Side-chain changes in an antibody Fv against a retrotransposon gag domain-containing protein

The target, a retrotransposon gag domain-containing protein from the NPAAA clade: MKLDVPRFDGADLDDWLFRIEAYFDYYGTPPDTRLQIVSFHLEGRAGAWFQWAKRNDLFFNWPSFITAVKHRFDPNVYEDYEGNLSKLT

The starting Fv, numbered sequentially along each chain: VH: QVQLQQSGPEDVKPGASVKISCKASGYSFPDFFYLSNWVKQSPGKGLEWLAHILDGVGSSYNPSLKSRATLTVDKSSSTVYLELRSLTSEDSSVYYCARTLYDDDEDYYAYWGQGTTVTVSS VL: DIVMTQTPSSLPVSLGDQASISCRSSQSLLYFDGTNYLEWYLQKPGQSPKLLIYKASNRASGVPDRFSGSGSGTDFTLKISRVEAEDLGIYYCFQNLNPPVTFGAGTKLELK

All structures, and every gain, loss or tie in binding, were computed rather than measured.

1. In the presence of VH Pro30 to Ser and VL Phe32 to Ser, predicted binding appeared unaffected, and the starting Fv remained the working design. Pro30 had rested against target Tyr81, a contact serine did not keep, and VL Ser32 only grazed target Gln51 where the ring had lain against it. Neither nonpolar contact seemed essential.

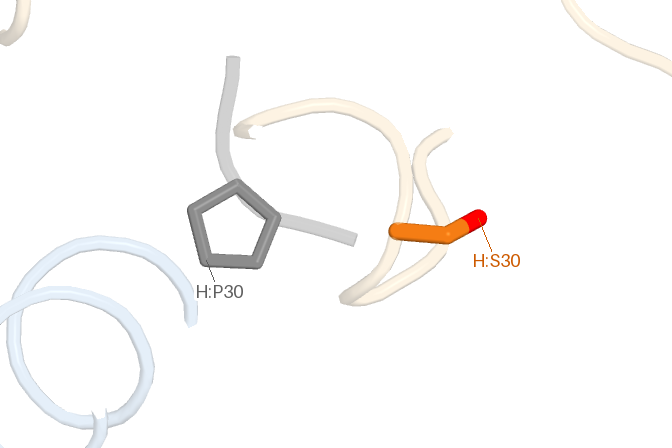
VH Pro30 to Ser, with the old side chain gray and the new orange; target residues, blue in these close-ups, are too distant to be drawn here. In every panel, a dashed line is a polar contact in that particular model; only those that persist from model to model count as bonds in the text.

2. The variant with VH Pro30 to Gln, Leu54 to Ile and Val57 to Pro, plus VL Leu97 to Val, was expected to bind more weakly than the working design. Leu54 had nestled among target Trp52, Leu58 and His71, but isoleucine reached only Trp52. Pro57 traded target Leu58 and Ala68 for Thr67, Gln30 left target Tyr81, and Val97 lost the backbone hydrogen bond to target Arg55. The Fv also shifted, perhaps because CDR-H2 fitted less well.

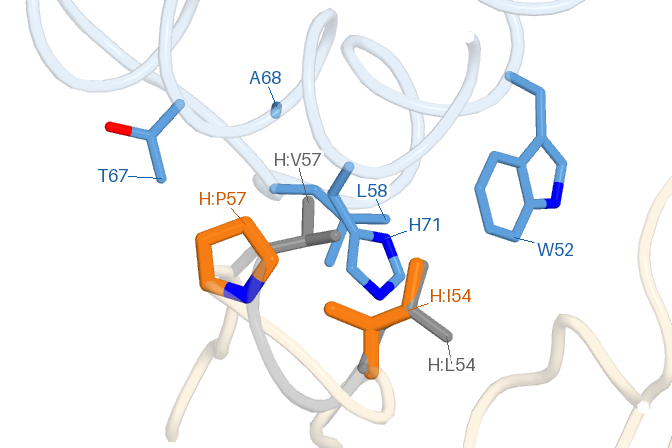
VH Val57 to Pro and Leu54 to Ile, with target Trp52, Leu58, Thr67, Ala68 and His71.

3. Assuming the Fv acquired VH Leu54 to Ile with VL Tyr31 to Lys, Leu97 to Phe and Pro99 to Ser, the complex was predicted to be far less stable. Ile54 retained only target Leu58. Tyr31 had hydrogen-bonded to target Gln51 and lain against Arg55, whereas lysine, possibly repelled by that arginine, found no steady partner. Phe97 lost the backbone bond to Arg55, and Ser99 exchanged packing on target Asn56 and Asp57 for a hydrogen bond to Asp57.

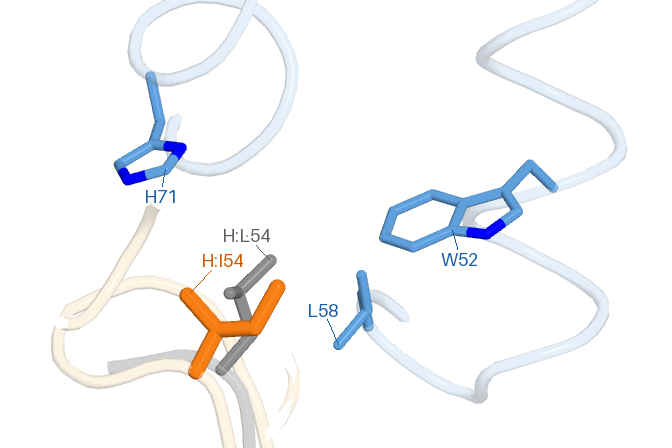
VH Leu54 to Ile beside target Trp52, Leu58 and His71.

4. Upon changing VH Leu35 to Ile, His52 to Leu and Asp103 to Glu, and VL Phe32 to Ser, the modelled complex formed far less readily. The Fv could not be placed reliably, so its new contacts were unknown. Leu35 had touched target Trp52 and Asn56, and Asp103 had paired with target Arg45. His52 had hydrogen-bonded to the Asn56 backbone, which a leucine side chain cannot do.

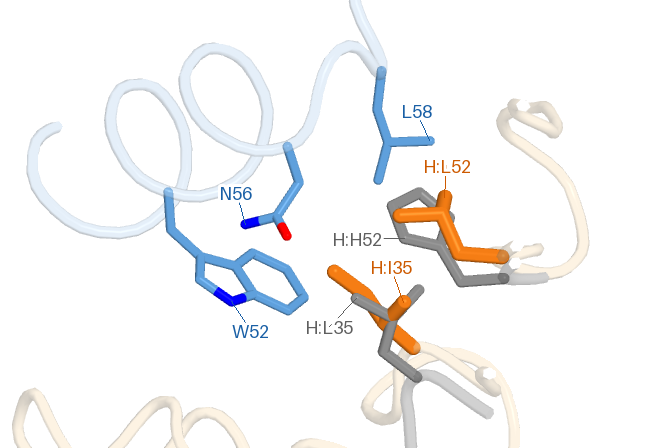
VH Leu35 to Ile and His52 to Leu, with target Trp52, Asn56 and Leu58.

5. Taken as a pair, VH Phe32 to Leu and Leu35 to Phe appeared to disfavor predicted binding strongly. Phe35 kept target Trp52 and Asn56 and added Leu58. However, Leu32 gave up the contacts with target His71, Val77 and Tyr81, while VH Pro30 and Phe33 came away from target Tyr81 and Tyr78. The larger ring at 35 may have displaced the rest of CDR-H1.

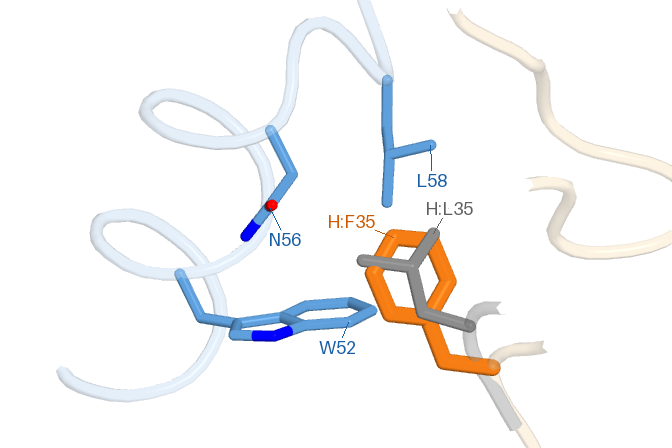
VH Leu35 to Phe against target Trp52, Asn56 and Leu58.

6. The estimate for VH Ser28 to Arg, Leu54 to Val and Gly58 to Ser, with VL Pro99 to Ala, was that they greatly weakened predicted binding. The shorter Val54 held target Leu58 but lost Trp52 and His71, and Ala99 scarcely reached target Asp57. VH Ser60 also lost its hydrogen bond to Asp57. Ser58 settled against Leu58 and Arg28 brushed target Tyr81 and Leu88, apparently little compensation for two shortened side chains.

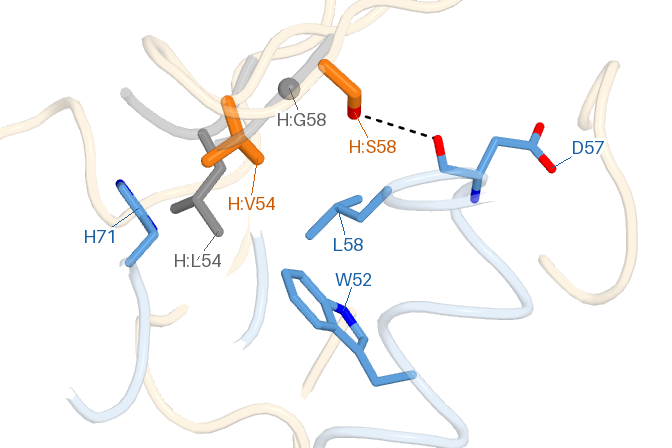
VH Leu54 to Val and Gly58 to Ser, with target Trp52, Asp57, Leu58 and His71.

7. With VH Ser60 to Tyr and Asp103 to Arg present, predicted binding appeared diminished. Tyr60 leaned on target Asp57 without serine's hydrogen bond. In CDR-H3, the salt bridge from Asp103 to target Arg45 vanished, and Arg103 made no lasting contact. Putting a positive charge near Arg45 was a plausible cause.

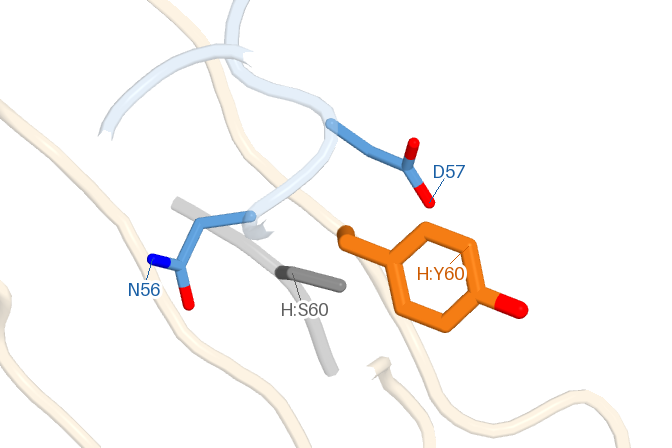
VH Ser60 to Tyr near target Asn56 and Asp57.

8. The variant combining VH Phe33 to Glu and Ser60 to Val with VL Phe32 to Ser and Leu97 to Asn was expected to bind more strongly, and it became the working design. VL Ser32 now hydrogen-bonded to target Gln51, VL Tyr31 moved its bond from Gln51 to the target Arg55 backbone, and VH Leu35 gained target Leu58. Val60 still touched target Asp57, though without a hydrogen bond. Glu33 lost target Tyr78, Asn97 the backbone bond to Arg55, and VH Asp104 its bridge to target Arg45. These mixed contacts did not clearly explain the gain, though glutamate may have suited the arginine-rich surface.

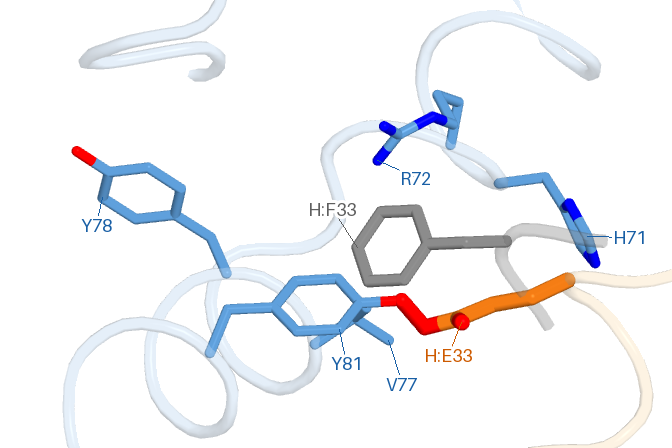
VH Phe33 to Glu, with target His71, Arg72, Val77, Tyr78 and Tyr81.

9. Given VH Pro30 to Ser and Phe32 to Val, the complex was predicted to be about as stable as before, and the working design was retained. Position 30 had no steady partner either way. Val32 lost the ring's contacts with target His71 and Val77, while VH Glu33 gained a hydrogen bond to target Trp49. The VH Phe32 ring thus seemed dispensable in this background.

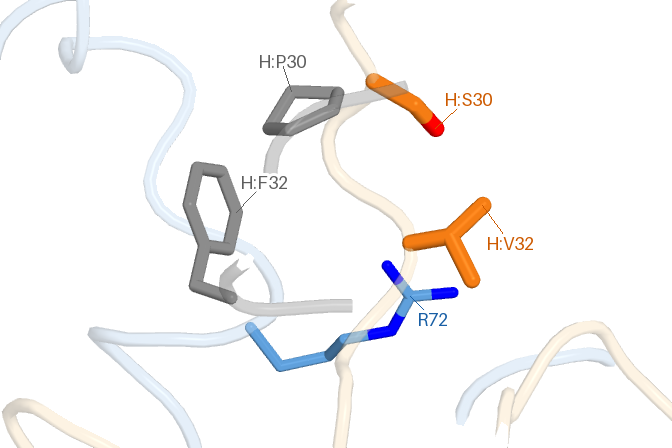
VH Phe32 to Val and Pro30 to Ser, with target Arg72.

10. Upon changing VH Leu54 to Glu and Tyr102 to Lys, the modelled complex formed less readily. Glu54 only skimmed the residues that leucine had packed against. Tyr102 had lain on target Trp49 and Trp52 and hydrogen-bonded to the Trp49 backbone, and lysine kept none of this. Charged groups are costly to strip of water, and probably suited this largely nonpolar surface poorly.

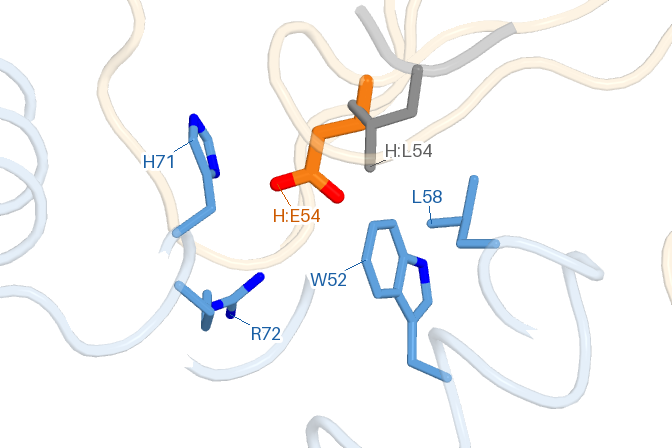
VH Leu54 to Glu near target Trp52, Leu58, His71 and Arg72.

11. Taken together, VH Phe32 to His, His52 to Ile and Asp107 to Leu, with VL Tyr37 to Trp, appeared to disfavor predicted binding severely. No trustworthy arrangement of the complex emerged. The new aliphatic side chains could supply neither the His52 hydrogen bond to target Asn56 nor the Asp107 salt bridge to target Arg55. VL Tyr37 had also flanked Arg55, and VH Phe32 had touched target His71 and Val77, so no single cause could be assigned.

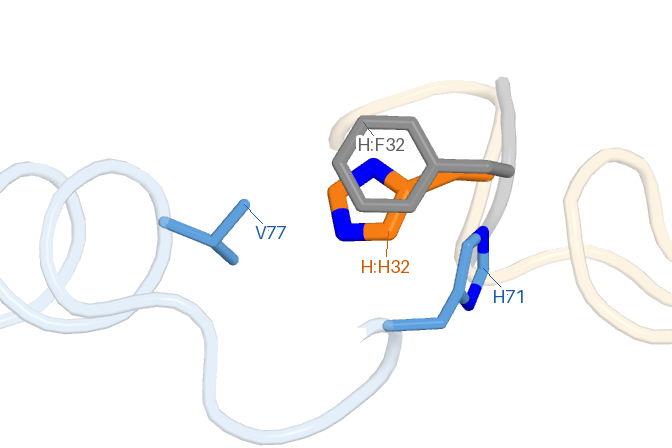
VH Phe32 to His, laid onto the working design's pose, with target His71 and Val77.

12. For VH Phe29 to Tyr and VL Asn97 to Ser, the estimate was that predicted binding stayed much the same, and neither change was kept. Tyr29 loosened phenylalanine's contact with target Tyr81, while VH Pro30 picked up target Tyr78. Ser97, like asparagine, only brushed target Arg55. Both positions seemed peripheral.

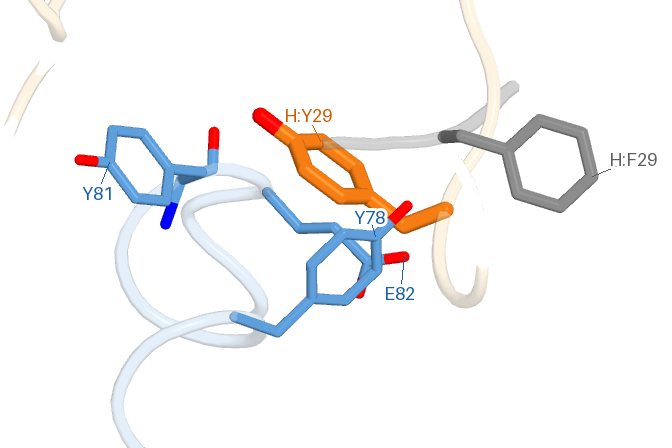
VH Phe29 to Tyr near target Tyr78, Tyr81 and Glu82.

13. In the presence of VH Phe32 to Gly and Tyr102 to Phe, with VL Tyr31 to Arg and Asn97 to Ser, predicted binding appeared unaffected, and the working design stood. Phe102 lost the hydrogen bond but covered target Ala48, Trp49 and Trp52, suggesting that the ring mattered more than the hydroxyl. Arg31 still lay along target Arg55, which Ser97 only grazed. Gly32 lost its target contacts and VL Ser32 its bond to target Gln51, while VH Asp104 regained its bridge to target Arg45.

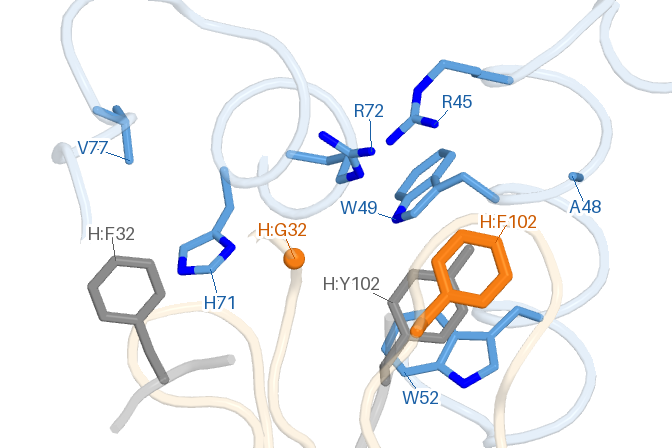
VH Tyr102 to Phe and Phe32 to Gly, with target residues including Ala48, Trp49, Trp52, His71 and Val77.

14. The variant with VH Asp55 to Gly and Tyr102 to Leu, plus VL Tyr31 to Lys and Pro99 to Leu, was expected to bind more weakly. Gly55 preserved the backbone bond to target His71, and Leu99 the contacts with target Asn56 and Asp57. Leu102, however, hardly reached target Trp52, suggesting that hydrophobicity could not replace a broad, flat ring. Lys31 largely withdrew from target Arg55, and VL Ser32 lost its bond to target Gln51.

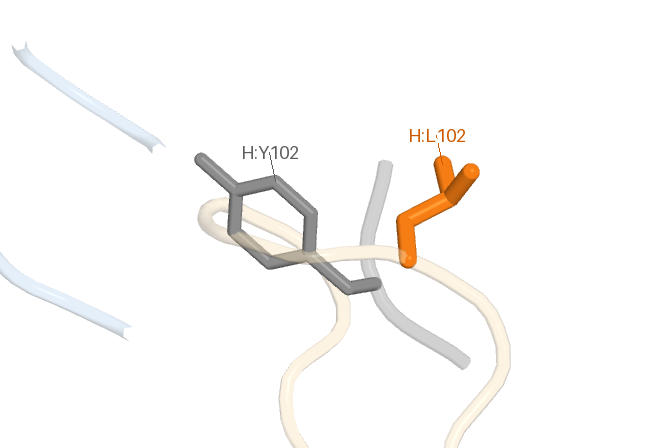
VH Tyr102 to Leu, with no target residue near enough to be drawn.

15. Assuming the Fv acquired VH Phe32 to Val and Ser36 to Trp, the complex was predicted to be more stable, and this became the working design. Val32 left target His71 and Val77 and just reached Arg72. Nearby, the VH Asp31 backbone bonded to Arg72 and VH Glu33 to His71; VH Asp104 bridged to target Arg45, although VH Leu35 lost target Leu58. Trp36 made no steady target contact. Since Val32 had brought no gain alongside Ser30 in trial 9, Trp36 may have helped by repositioning CDR-H1, but it was never tested alone.

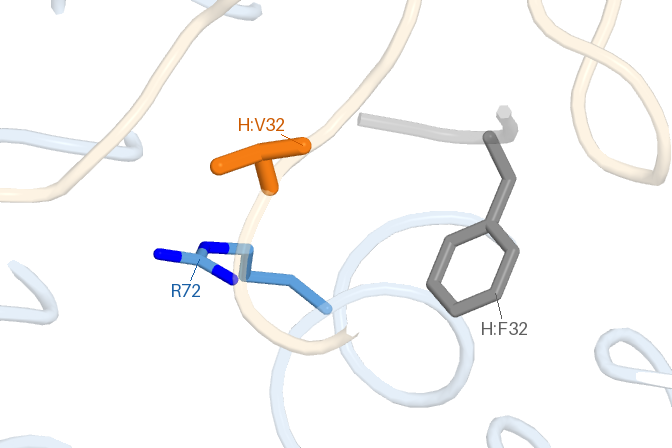
VH Phe32 to Val beside target Arg72.

16. Upon changing VH Asp55 to Thr and VL Asp33 to Arg, Tyr37 to Gly and Asn96 to Gly, the modelled complex formed far less readily. Thr55 kept the backbone bond to target His71, and Arg33 reached target Ala48. Around target Arg55, however, the Tyr37 ring was gone, Gly96 lost the backbone bond, and VL Tyr31 lost its own bond as well as its contact with target Gln51. Dismantling this cradle for the arginine probably drove the decline.

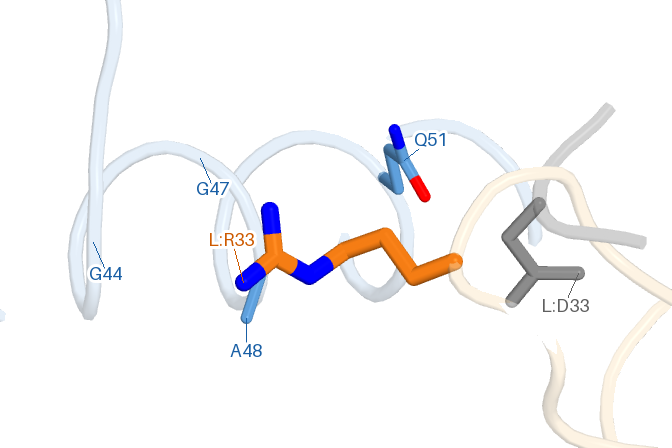
VL Asp33 to Arg, with target Gly44, Gly47, Ala48 and Gln51.

17. Taken as a pair, VH Pro30 to Ser and Gly58 to Ala appeared neutral for predicted binding and were not carried forward. Position 30 again lacked a steady partner. The Ala58 methyl rested on target Leu58, which glycine had only grazed, but this small added contact brought no evident benefit.

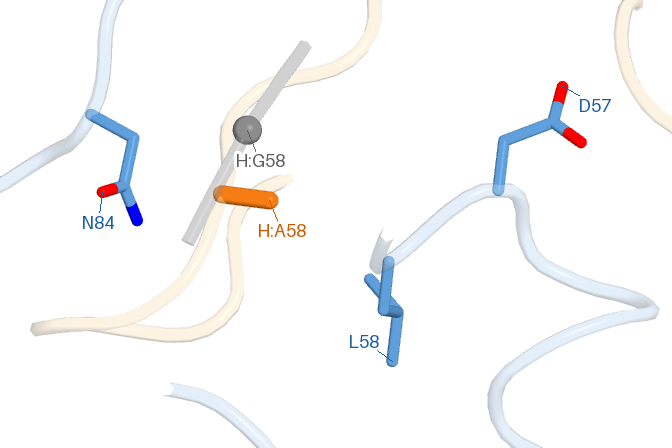
VH Gly58 to Ala, with target Asp57, Leu58 and Asn84.

18. The estimate for VH Asp55 to Pro and VL Pro99 to Val was that they weakened predicted binding. Pro55 retained the backbone bond to target His71, and Val99 still met target Asn56 and Asp57, so the local contacts did not explain the loss. Elsewhere, VH Asp31 lost its bond to target Arg72 and VH Asp104 its packing on target Arg45. Adding one proline and removing another may have reshaped the loops.

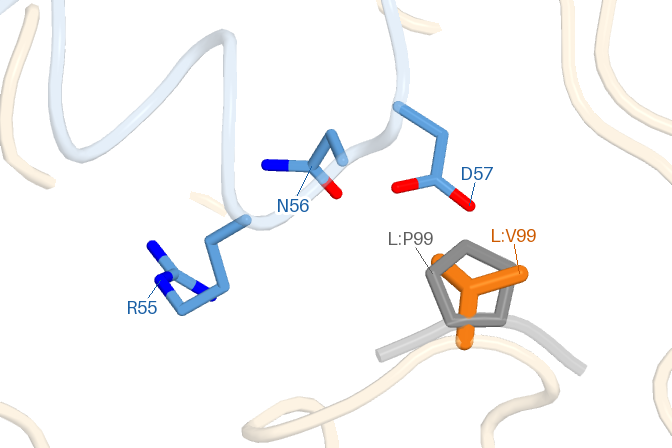
VL Pro99 to Val beside target Arg55, Asn56 and Asp57.

The best design overall came from trial 15, with a confidently modelled interface and predicted binding far better than at the start. It carried VH Val32, Glu33, Trp36 and Val60, and VL Ser32 and Asn97.

Its sequence: VH: QVQLQQSGPEDVKPGASVKISCKASGYSFPDVEYLWNWVKQSPGKGLEWLAHILDGVGSVYNPSLKSRATLTVDKSSSTVYLELRSLTSEDSSVYYCARTLYDDDEDYYAYWGQGTTVTVSS VL: DIVMTQTPSSLPVSLGDQASISCRSSQSLLYSDGTNYLEWYLQKPGQSPKLLIYKASNRASGVPDRFSGSGSGTDFTLKISRVEAEDLGIYYCFQNNNPPVTFGAGTKLELK

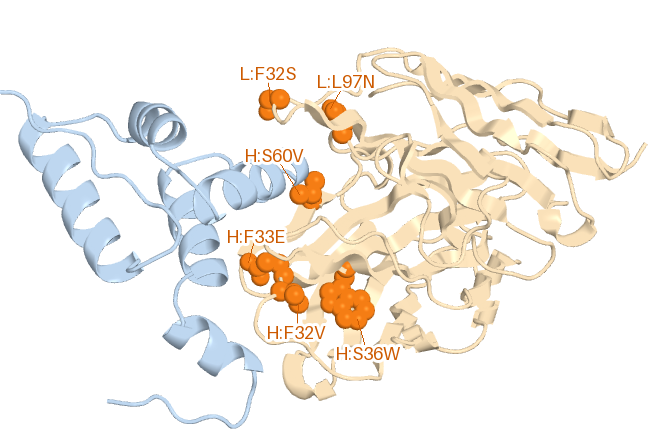
The whole final complex, with the target pale blue, the Fv pale orange and side chains that differ from the start as orange spheres.

Because every trial combined changes, the preferences at single positions remained inferences. On the target's nonpolar surface, the predictions favored an aromatic ring at VH 102 against Trp49 and Trp52, leucine at VH 54 among Trp52, Leu58 and His71, and retention of VH Leu35 and Val57 nearby. Around target Arg55 they favored keeping VH Asp107 and VL Tyr31, Tyr37 and Asn96, although arginine was tolerated at VL 31 in one combination. VH His52 and VL Pro99 held the target loop at Asn56 and Asp57, and VL Ser32 bonded to target Gln51.

Acidic VH residues suited the target's basic side chains, with Asp104 paired to Arg45 and Arg72 and Glu33 bonded to His71. VH Asp55 also appeared worth keeping, even though its bond ran through the backbone. VH 30 and VL 97 were more forgiving, and the early contacts with target Val77, Tyr78 and Tyr81 were dispensable in the final design.

The predictions argued against combinations that put a β-branched or charged residue at VH 54, a nonaromatic one at VH 102, an aliphatic one at VH 52, arginine at VH 103 or lysine at VL 31, and against those that replaced VL Pro99 or stripped away the side chains surrounding target Arg55.